Interviewer: The target is a bacterial DUF3368 domain-containing protein.

Target sequence: MPEIIFDTCVLSNFALTGSLPLIRTLYPTSAFVSEMVVLENLRGIQKGISALAAVRTALNEGGLQEISLLHPEERRLFENLSVSLGFGESSCIAIARQRGYVFACDDRAARKEATLCGVRLTGTVGILIKATRNGILDLKKANSLLKKMVAEGFFAPVQRIERHMVQ

Starting minibinder sequence: DEYEEKFEKMVELFEKFLEEYRKAKEEGKSVEEKMELFEKFVEEVREVFPGVDDEEIYLKIWLAFDLYGGEDSDEISDLHIEYVQKKNQ

In silico complex, binder last:
């Protein structure tokens, strides 16, 4: 199972819909967040978005693991990317490049920069499809979650997940 | 719906590309020959979605990898990364 590092917005999609436990089931020992993503999550909670506290619960219980920019190469790339990207995104890309993690991100600009850095990507819809292929969700439930995420502000690249996508 | 038809056509194009890619891999084709197959696929997707900028085309291609790549997804992701890097030089 490849290690995966999560952008703030992807985590929020799952937290806002009560589906964050899916991430622990899919990536039981391999799901990471950067310290910058943790700070962004805390800011969301402080603004009154109480459902985002599910991320704190996952961190405390070991379903998500916080990691820091440890290598000079990570810090250098983080600083360069932070000129045009948010700190959460920049830290995730820097770590993913250095450590060979997959980056879970939906933001168009961040996905472009990650690709330019040679970082492999997934996103919110890809994670839902993986959960469905693995039998953790059925198709009806996956589409119910997608619809709820869109209602909470997710700009999804597809309107629905089709049966042929999960076979 | 017109968008659904375009999306289904893109899926057909991606599945055709996957078949051609797997055959080229079995035949021992070069990295450049496999990249030509990928470039043909990208151009076919542009024709399905006229007037869409390159970055939105690349997002659709990343979605296709997530949806349909299977065992080949890592290798094809590397091909896509190389393509994007080359186009941005």
């Amino acid at each position: 199972m490849p290690e995966i590092i999560f952008d703030t917005c992807v985590l929020s999609n799952f937290a806002l819909t009560g589906s964050l436990p899916l991430i622990r089931t899919l990536y039981p020992t391999s799901a990471f967040v950067s310290e910058m993503v943790v700070l962004e999550n805390l800011r969301g909670i402080q603004k009154g978005i109480s459902a985002l506290a599910a991320v704190r619960t996952a961190l405390n219980e070991g379903g998500l693991q916080e990691i820091s920019l440890l290598h000079p190469e990570e810090r250098r790339l983080f600083e360069n990317l932070s000129v045009s990207l948010g700190f959460g995104e920049s830290s995730c890309i820097a770590i993913a490049r250095q450590r060979g993690y997959v980056f879970a991100c939906d933001d168009r600009a961040a996905r472009k920069e990650a690709t330019l850095c040679g970082v492999r990507l997934t996103g919110t819809v890809g994670i839902l499809i993986k959960a469905t292929r693995n039998g953790i969700l059925d198709l009806k439930k996956a589409n119910s979650l997608l619809k709820k995420m869109v209602a909470e502000g997710f700009f999804a690249p597809v309107q629905r997940i089709e049966r042929h996508m999960v076979q | 719906d017109e968008y659904e038809e375009k999306f289904e056509k893109m899926v057909e194009l991606f599945e055709k590309f996957l078949e051609e890619y797997r055959k080229a891999k079995e035949e021992g084709k070069s990295v450049e020959e496999k990249m030509e197959l990928f470039e043909k696929f990208v151009e076919e997707v542009r024709e399905v979605f006229p007037g869409v900028d390159d970055e939105e085309i690349y997002l659709k291609i990343w979605l296709a990898f997530d949806l349909y790549g299977g065992e080949d997804s890592d290798e094809i992701s590397d091909l896509h990364i190389e393509y994007v890097q080359k186009k941005n030089q």

Designer: No experiments back these structures or binding outcomes; all are computed predictions.

Interviewer: Take E8K, in the binder's first helix. The starting design has no reliable pose, so E8 has no contacts to go by. Is the replacement predicted to help or hurt?

Designer: It helps greatly, and this variant becomes the incumbent. K8 makes no steady target contact, so contacts don't explain the gain, though the charge reversal may matter.

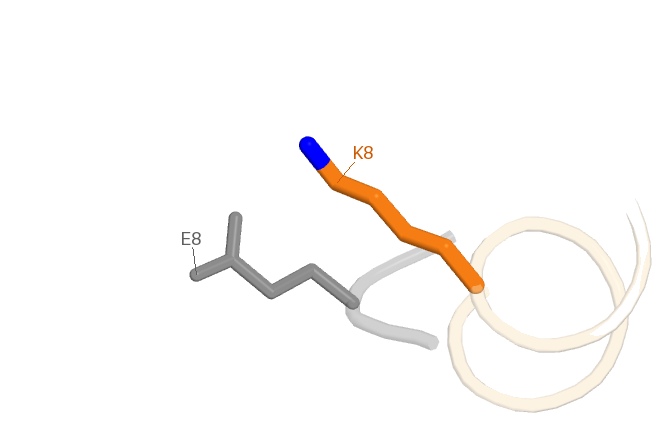
E8K, with no target residue close enough to draw; close-ups show old side chains in gray, new ones in orange and target residues in blue. These views use one predicted model apiece and draw its polar contacts as dashes; the text goes by what most predictions agree on, which may be fewer bonds.

Interviewer: Binder V11, in the same helix, has no steady target contact. Does V11F weaken predicted binding?

Designer: Yes, it does, so V11 stays. F11 finds no steady partner either, although binder D66 gains packing against target G126. The contacts leave the loss unexplained.

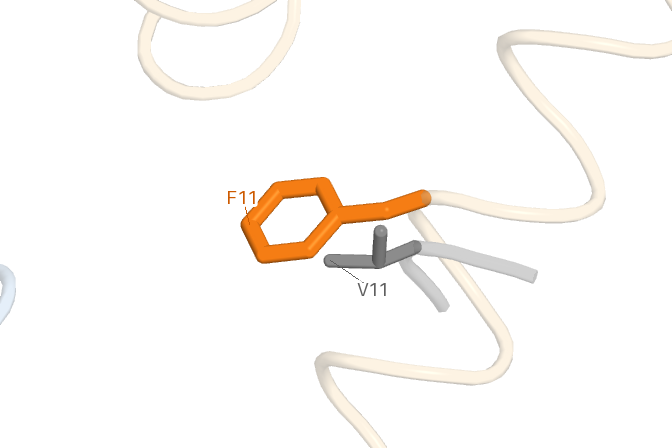
V11F, with no target residue near enough to draw.

Interviewer: In the binder's third helix, L63 rests on target P157, D66 packs against and hydrogen-bonds to T122, and L67 lies against V125 and I129. Would L63Y, D66V and L67S together make the binder better?

Designer: Probably not; it looks far worse, with no reliable pose. Losing a hydrogen bond and a leucine's nonpolar contacts could both matter, but this variant can't separate the three replacements.

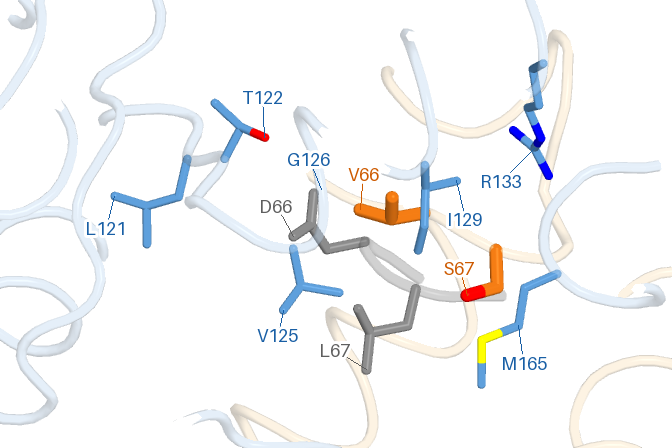
L67S and D66V, with target residues including T122, V125 and I129.

Interviewer: Binder D78, in the fourth helix, forms a salt bridge with target R120. Is D78Y likely to strengthen binding?

Designer: No, it probably weakens it greatly, and the model no longer settles on a pose. Tyrosine lacks the negative charge, which suggests that pairing with R120 helps anchor this helix.

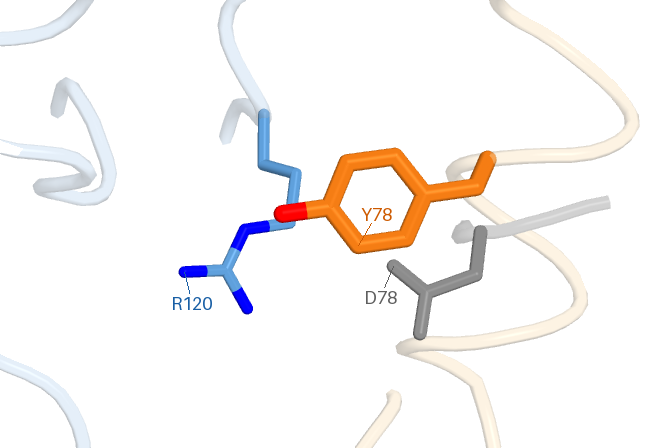
D78Y beside target R120.

Interviewer: Binder E71 sits in a loop and just grazes target R133. Is the E71F variant predicted to be the better binder?

Designer: No, it is predicted worse. F71 has no steady contact, and the pose shifts. Binder L67 gains target M165, and binder D74 and S77 pack against R120, while binder L59 leaves K112. An acid may suit these arginine-rich surroundings better than an aromatic ring.

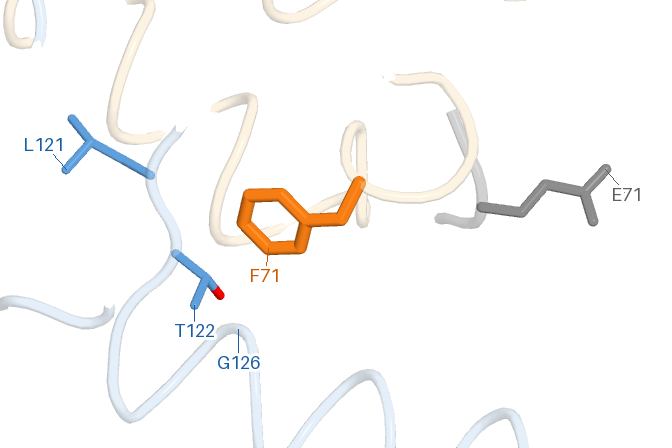
E71F, with the old binder laid onto the new pose, near target L121, T122 and G126.

Interviewer: Consider L63I, E71I and I81F. Binder L63 contacts target P157, E71 brushes R133, and I81, in the fourth helix, packs against G118 and R120. Do the models say these help or hurt?

Designer: They hurt badly, leaving no dependable pose. Phenylalanine could crowd the target's loop, or either new isoleucine could fit poorly; none is tested alone.

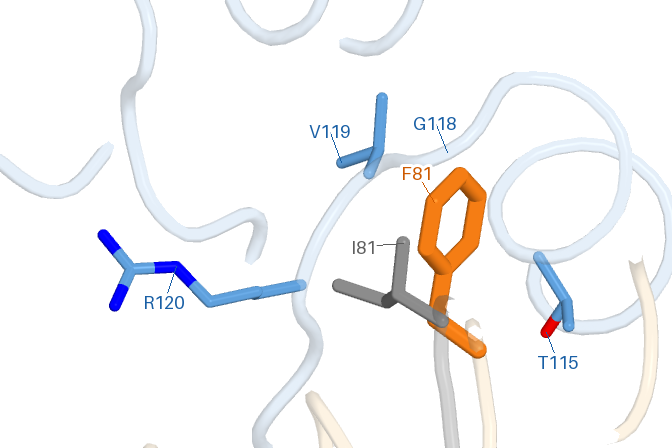
I81F near target T115, G118, V119 and R120.

Interviewer: Does L63Y by itself, replacing the binder leucine against target P157, weaken predicted binding?

Designer: Yes, it does, even though Y63 keeps P157 and adds packing and a hydrogen bond with target R111. Extra contacts need not mean a better fit, and this spot may favor the smaller leucine. The pose survives, so the earlier collapse probably also involved D66V, L67S or both.

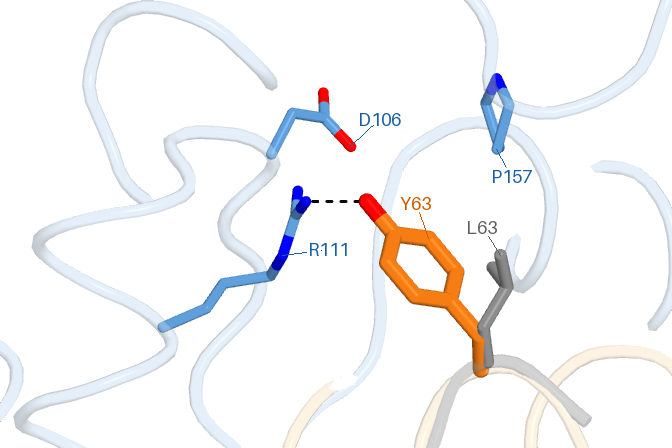
L63Y with target D106, R111 and P157.

Interviewer: Binder S77, in the fourth helix, only skims target R120. Would S77T make the binder better?

Designer: Probably not; it looks much worse, and the pose becomes uncertain. So light a contact hardly explains that. Threonine branches close to the backbone, which might disturb the helix beside D78.

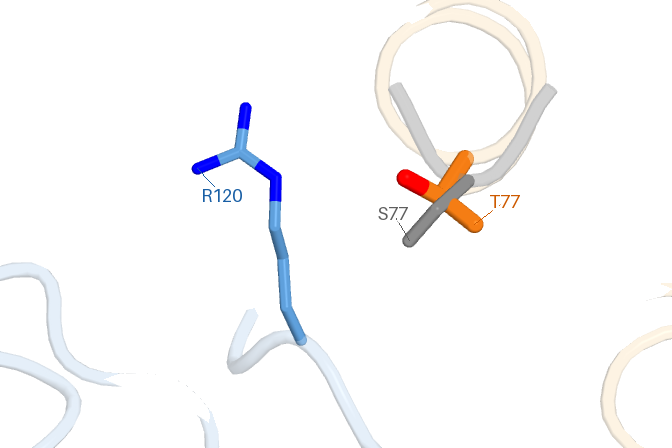
S77T beside target R120.

Interviewer: In the binder's third helix, L59 packs against target R111 and K112, and L67 against V125 and I129. D74, in the fourth, has no steady partner. Are L59D, L67Y and D74P together likely to strengthen binding?

Designer: Yes, likely, and all three enter the incumbent. D59 forms a salt bridge with target R111, Y67 contacts M165 and makes a backbone hydrogen bond with R133, and P74 rests on R120. Binder E71 gains a hydrogen bond to target Y27 and packing with V102 and K130, while binder Y68 loses H164. An acid plausibly suits the basic patch, and proline often fits near a helix's start, but no one replacement can take the credit.

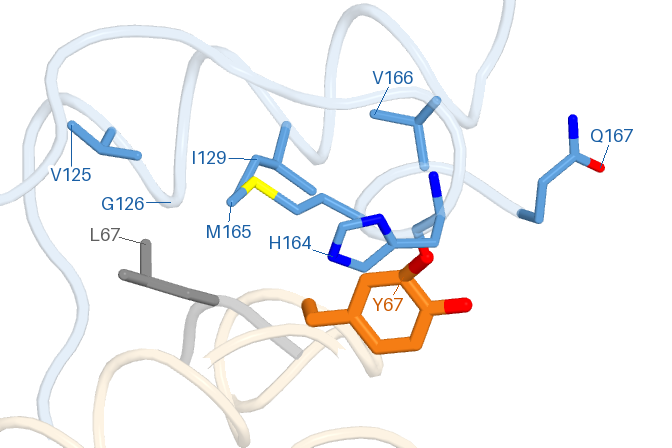
L67Y with target residues including V125, I129, H164 and M165.

Interviewer: Binder F7, in the first helix, touches target M165. I81 lies against G118 and R120, and Q85, in the fourth helix, packs on L116 and hydrogen-bonds to its backbone. Is the variant with F7H, I81T and Q85D predicted to bind better?

Designer: No, it is predicted far worse, without a trustworthy pose. Two nonpolar side chains become more polar, and aspartate can't donate a hydrogen bond as glutamine can. Any of these could contribute.

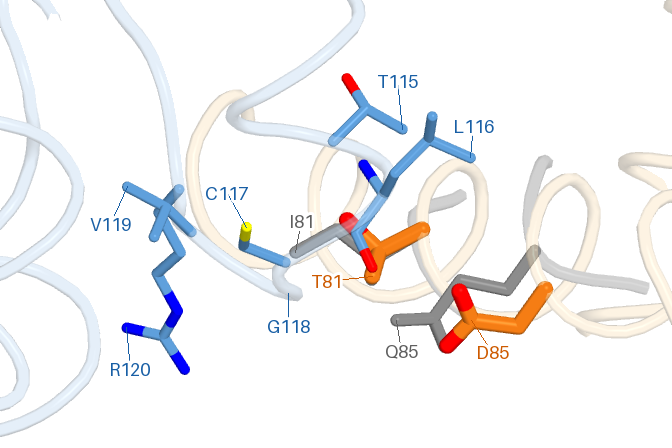
I81T and Q85D along target residues T115 through R120.

Interviewer: Binder D78 still has its salt bridge to target R120. Is D78R expected to help or hurt?

Designer: It hurts severely, and no clear pose emerges. Arginine would set one positive charge against another. With tyrosine also faring badly, the simplest inference is that this position needs its acid.

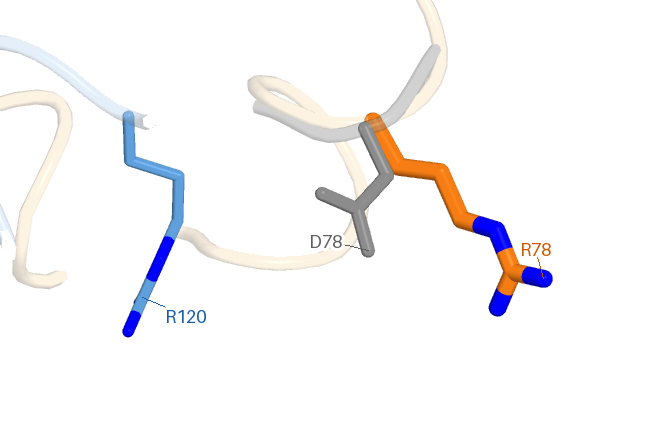
D78R beside target R120.

Interviewer: Binder Y68, in the loop after the third helix, makes a backbone hydrogen bond with target R133. Does Y68N weaken predicted binding?

Designer: No, it strengthens it greatly, giving a new incumbent. N68 keeps that bond and adds another hydrogen bond to R133. A compact amide probably suits this loop, and its oxygen can accept a hydrogen bond from arginine.

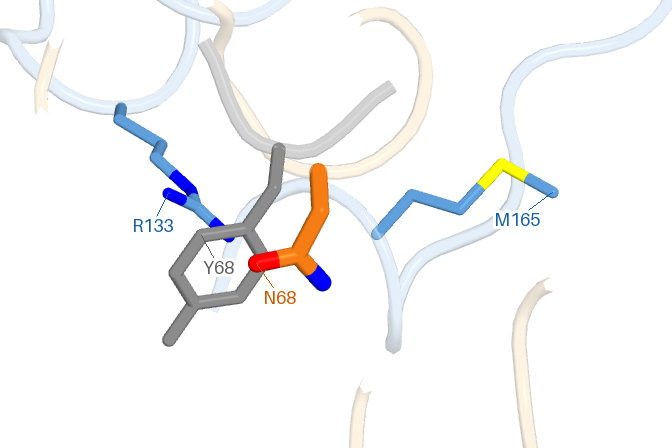
Y68N, with the old binder laid onto the new pose, near target R133 and M165.

Interviewer: Binder Y67 now packs among target V125, I129, P157, V158 and M165, and hydrogen-bonds to the V158 backbone. I81 contacts G118 and R120, while Q85 has its packing and backbone bond with L116. Would Y67W, I81Q and Q85H make the binder better?

Designer: Probably not; it looks far worse and can't be placed with confidence. Tryptophan is bulkier and lacks tyrosine's hydroxyl, so it may not fit that nonpolar patch, but the fourth-helix replacements could equally be responsible.

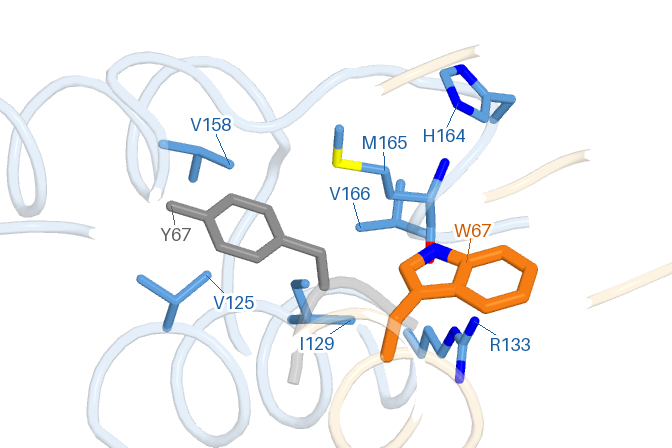
Y67W with target residues including V125, I129, V158 and M165.

Interviewer: Binder Y3, early in the first helix, leans on target P157. Is Y3M likely to strengthen binding?

Designer: No, it probably weakens it. M3 holds no steady contact, and binder E71 loses its packing with target V102. Aromatic rings stack well on proline, and a flexible methionine may be a poor substitute.

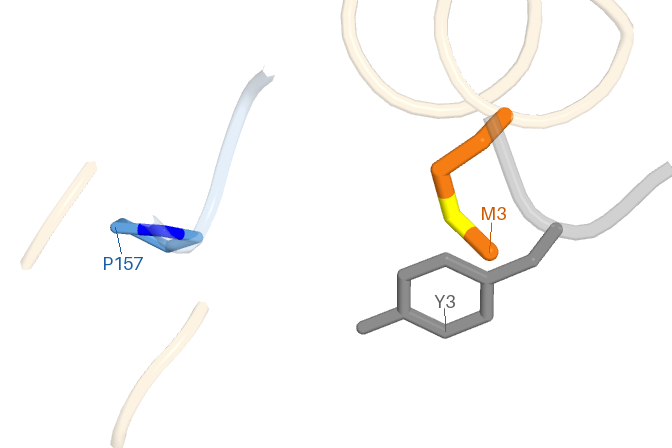
Y3M beside target P157.

Interviewer: Binder N68 hydrogen-bonds to target R133, including through the backbone. Is the N68R variant predicted to be the better binder?

Designer: No, it is predicted worse, so N68 remains. R68 instead bonds to the backbone of target H164 and Q167, and binder D66 gains a hydrogen bond to T122. These apparently don't make up for losing R133. Both tyrosine and arginine trail asparagine, suggesting a preference for something small and polar.

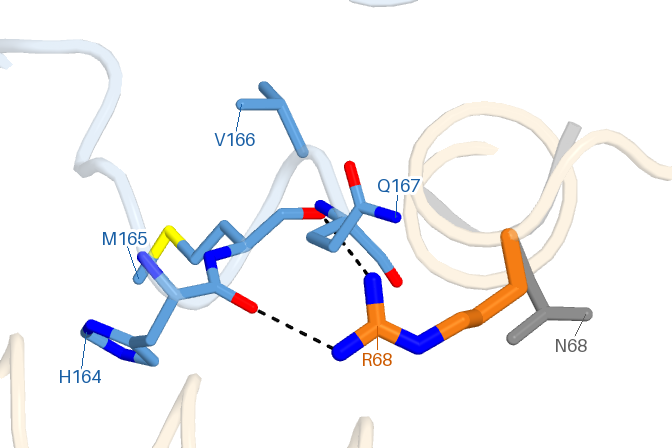
N68R, with the old binder laid onto the new pose, near target H164, M165, V166 and Q167.

Interviewer: Binder W62, in the third helix, hydrogen-bonds to target T115 and packs against R120 and L121. In the predictions, does W62L help or hurt?

Designer: It helps, and joins the incumbent. L62 keeps L121 and gains packing and a backbone hydrogen bond with target R111. The smaller side chain may let the helix sit more comfortably, even though the T115 bond goes, binder D59 loses its salt bridge to R111, and binder E71 leaves target P2.

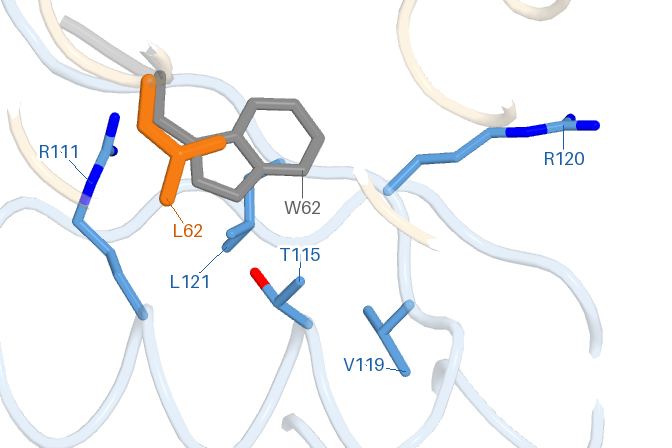
W62L with target residues including R111, T115, R120 and L121.

Interviewer: In the binder's first helix, V11 now contacts target M165, and E15 packs against and hydrogen-bonds to H164. Q85 bonds to the L116 backbone. Do V11Y, E15H and Q85N together weaken predicted binding?

Designer: Yes, by a wide margin. Y11 touches target H164 and M165, H15 has no steady partner, and N85 bonds to the T115 backbone while packing against L116. Binder Y3 and F7 both lose target P157, and binder K8 loses a salt bridge with E162. The first helix seems to be dislodged, though no single replacement can be blamed.

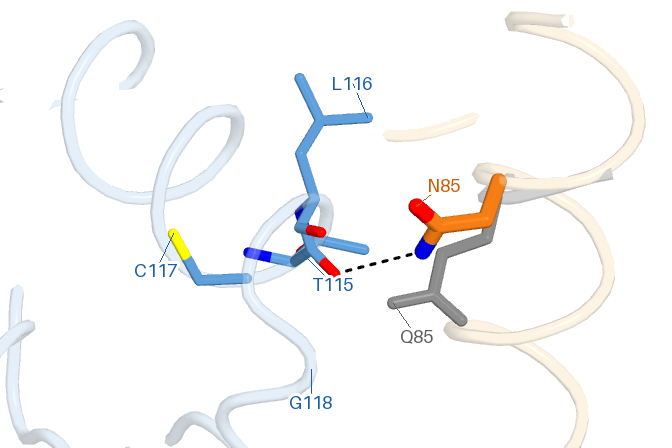
Q85N with target T115, L116, C117 and G118.

Interviewer: Which design comes out best overall?

Designer: The one carrying E8K, L59D, W62L, L67Y, Y68N and D74P. It is predicted to bind far better than the start, with a confidently modelled interface.

Its sequence is: DEYEEKFKKMVELFEKFLEEYRKAKEEGKSVEEKMELFEKFVEEVREVFPGVDDEEIYDKILLAFDYNGGEDSPEISDLHIEYVQKKNQ

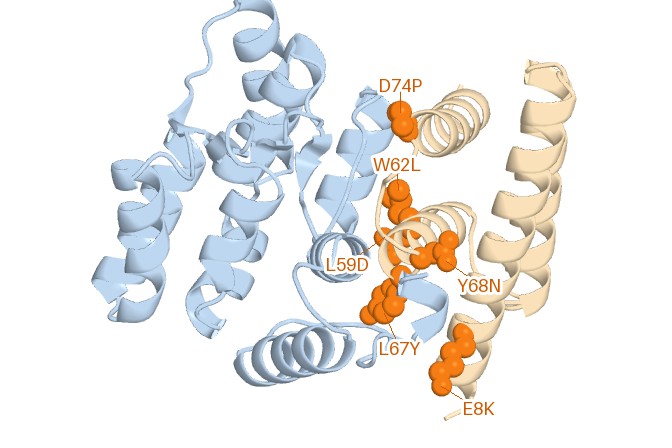
The final complex, with the target in pale blue, the binder in pale orange and side chains that differ from the start as orange spheres.

Interviewer: What does this target want from a binder?

Designer: The predictions favor acids facing its basic residues, most clearly binder D78 against target R120. In the final model, binder E55 also pairs with K112, D66 with R111, and D72 with K130 and R133. Binder K8 supplies the opposite charge for target E162.

They also favor well-sized packing groups: aromatic binder Y3 and F7 on target P157, Y67 among V125, P157, V158 and M165, and leucines at binder positions 62 and 63 against L121 and P157, respectively. Small, polar N68 suits the loop beside target R133. Binder I81 against G118 and R120, and the hydrogen bonds from E15 to H164 and Q85 to the L116 backbone, look worth keeping, though they are only altered in combinations.

The predictions argue against removing the acid at binder position 78, threonine at 77, methionine at 3, long or bulky residues at 68, and aromatic replacements at 11, 63 or 71, even when those bring extra contacts.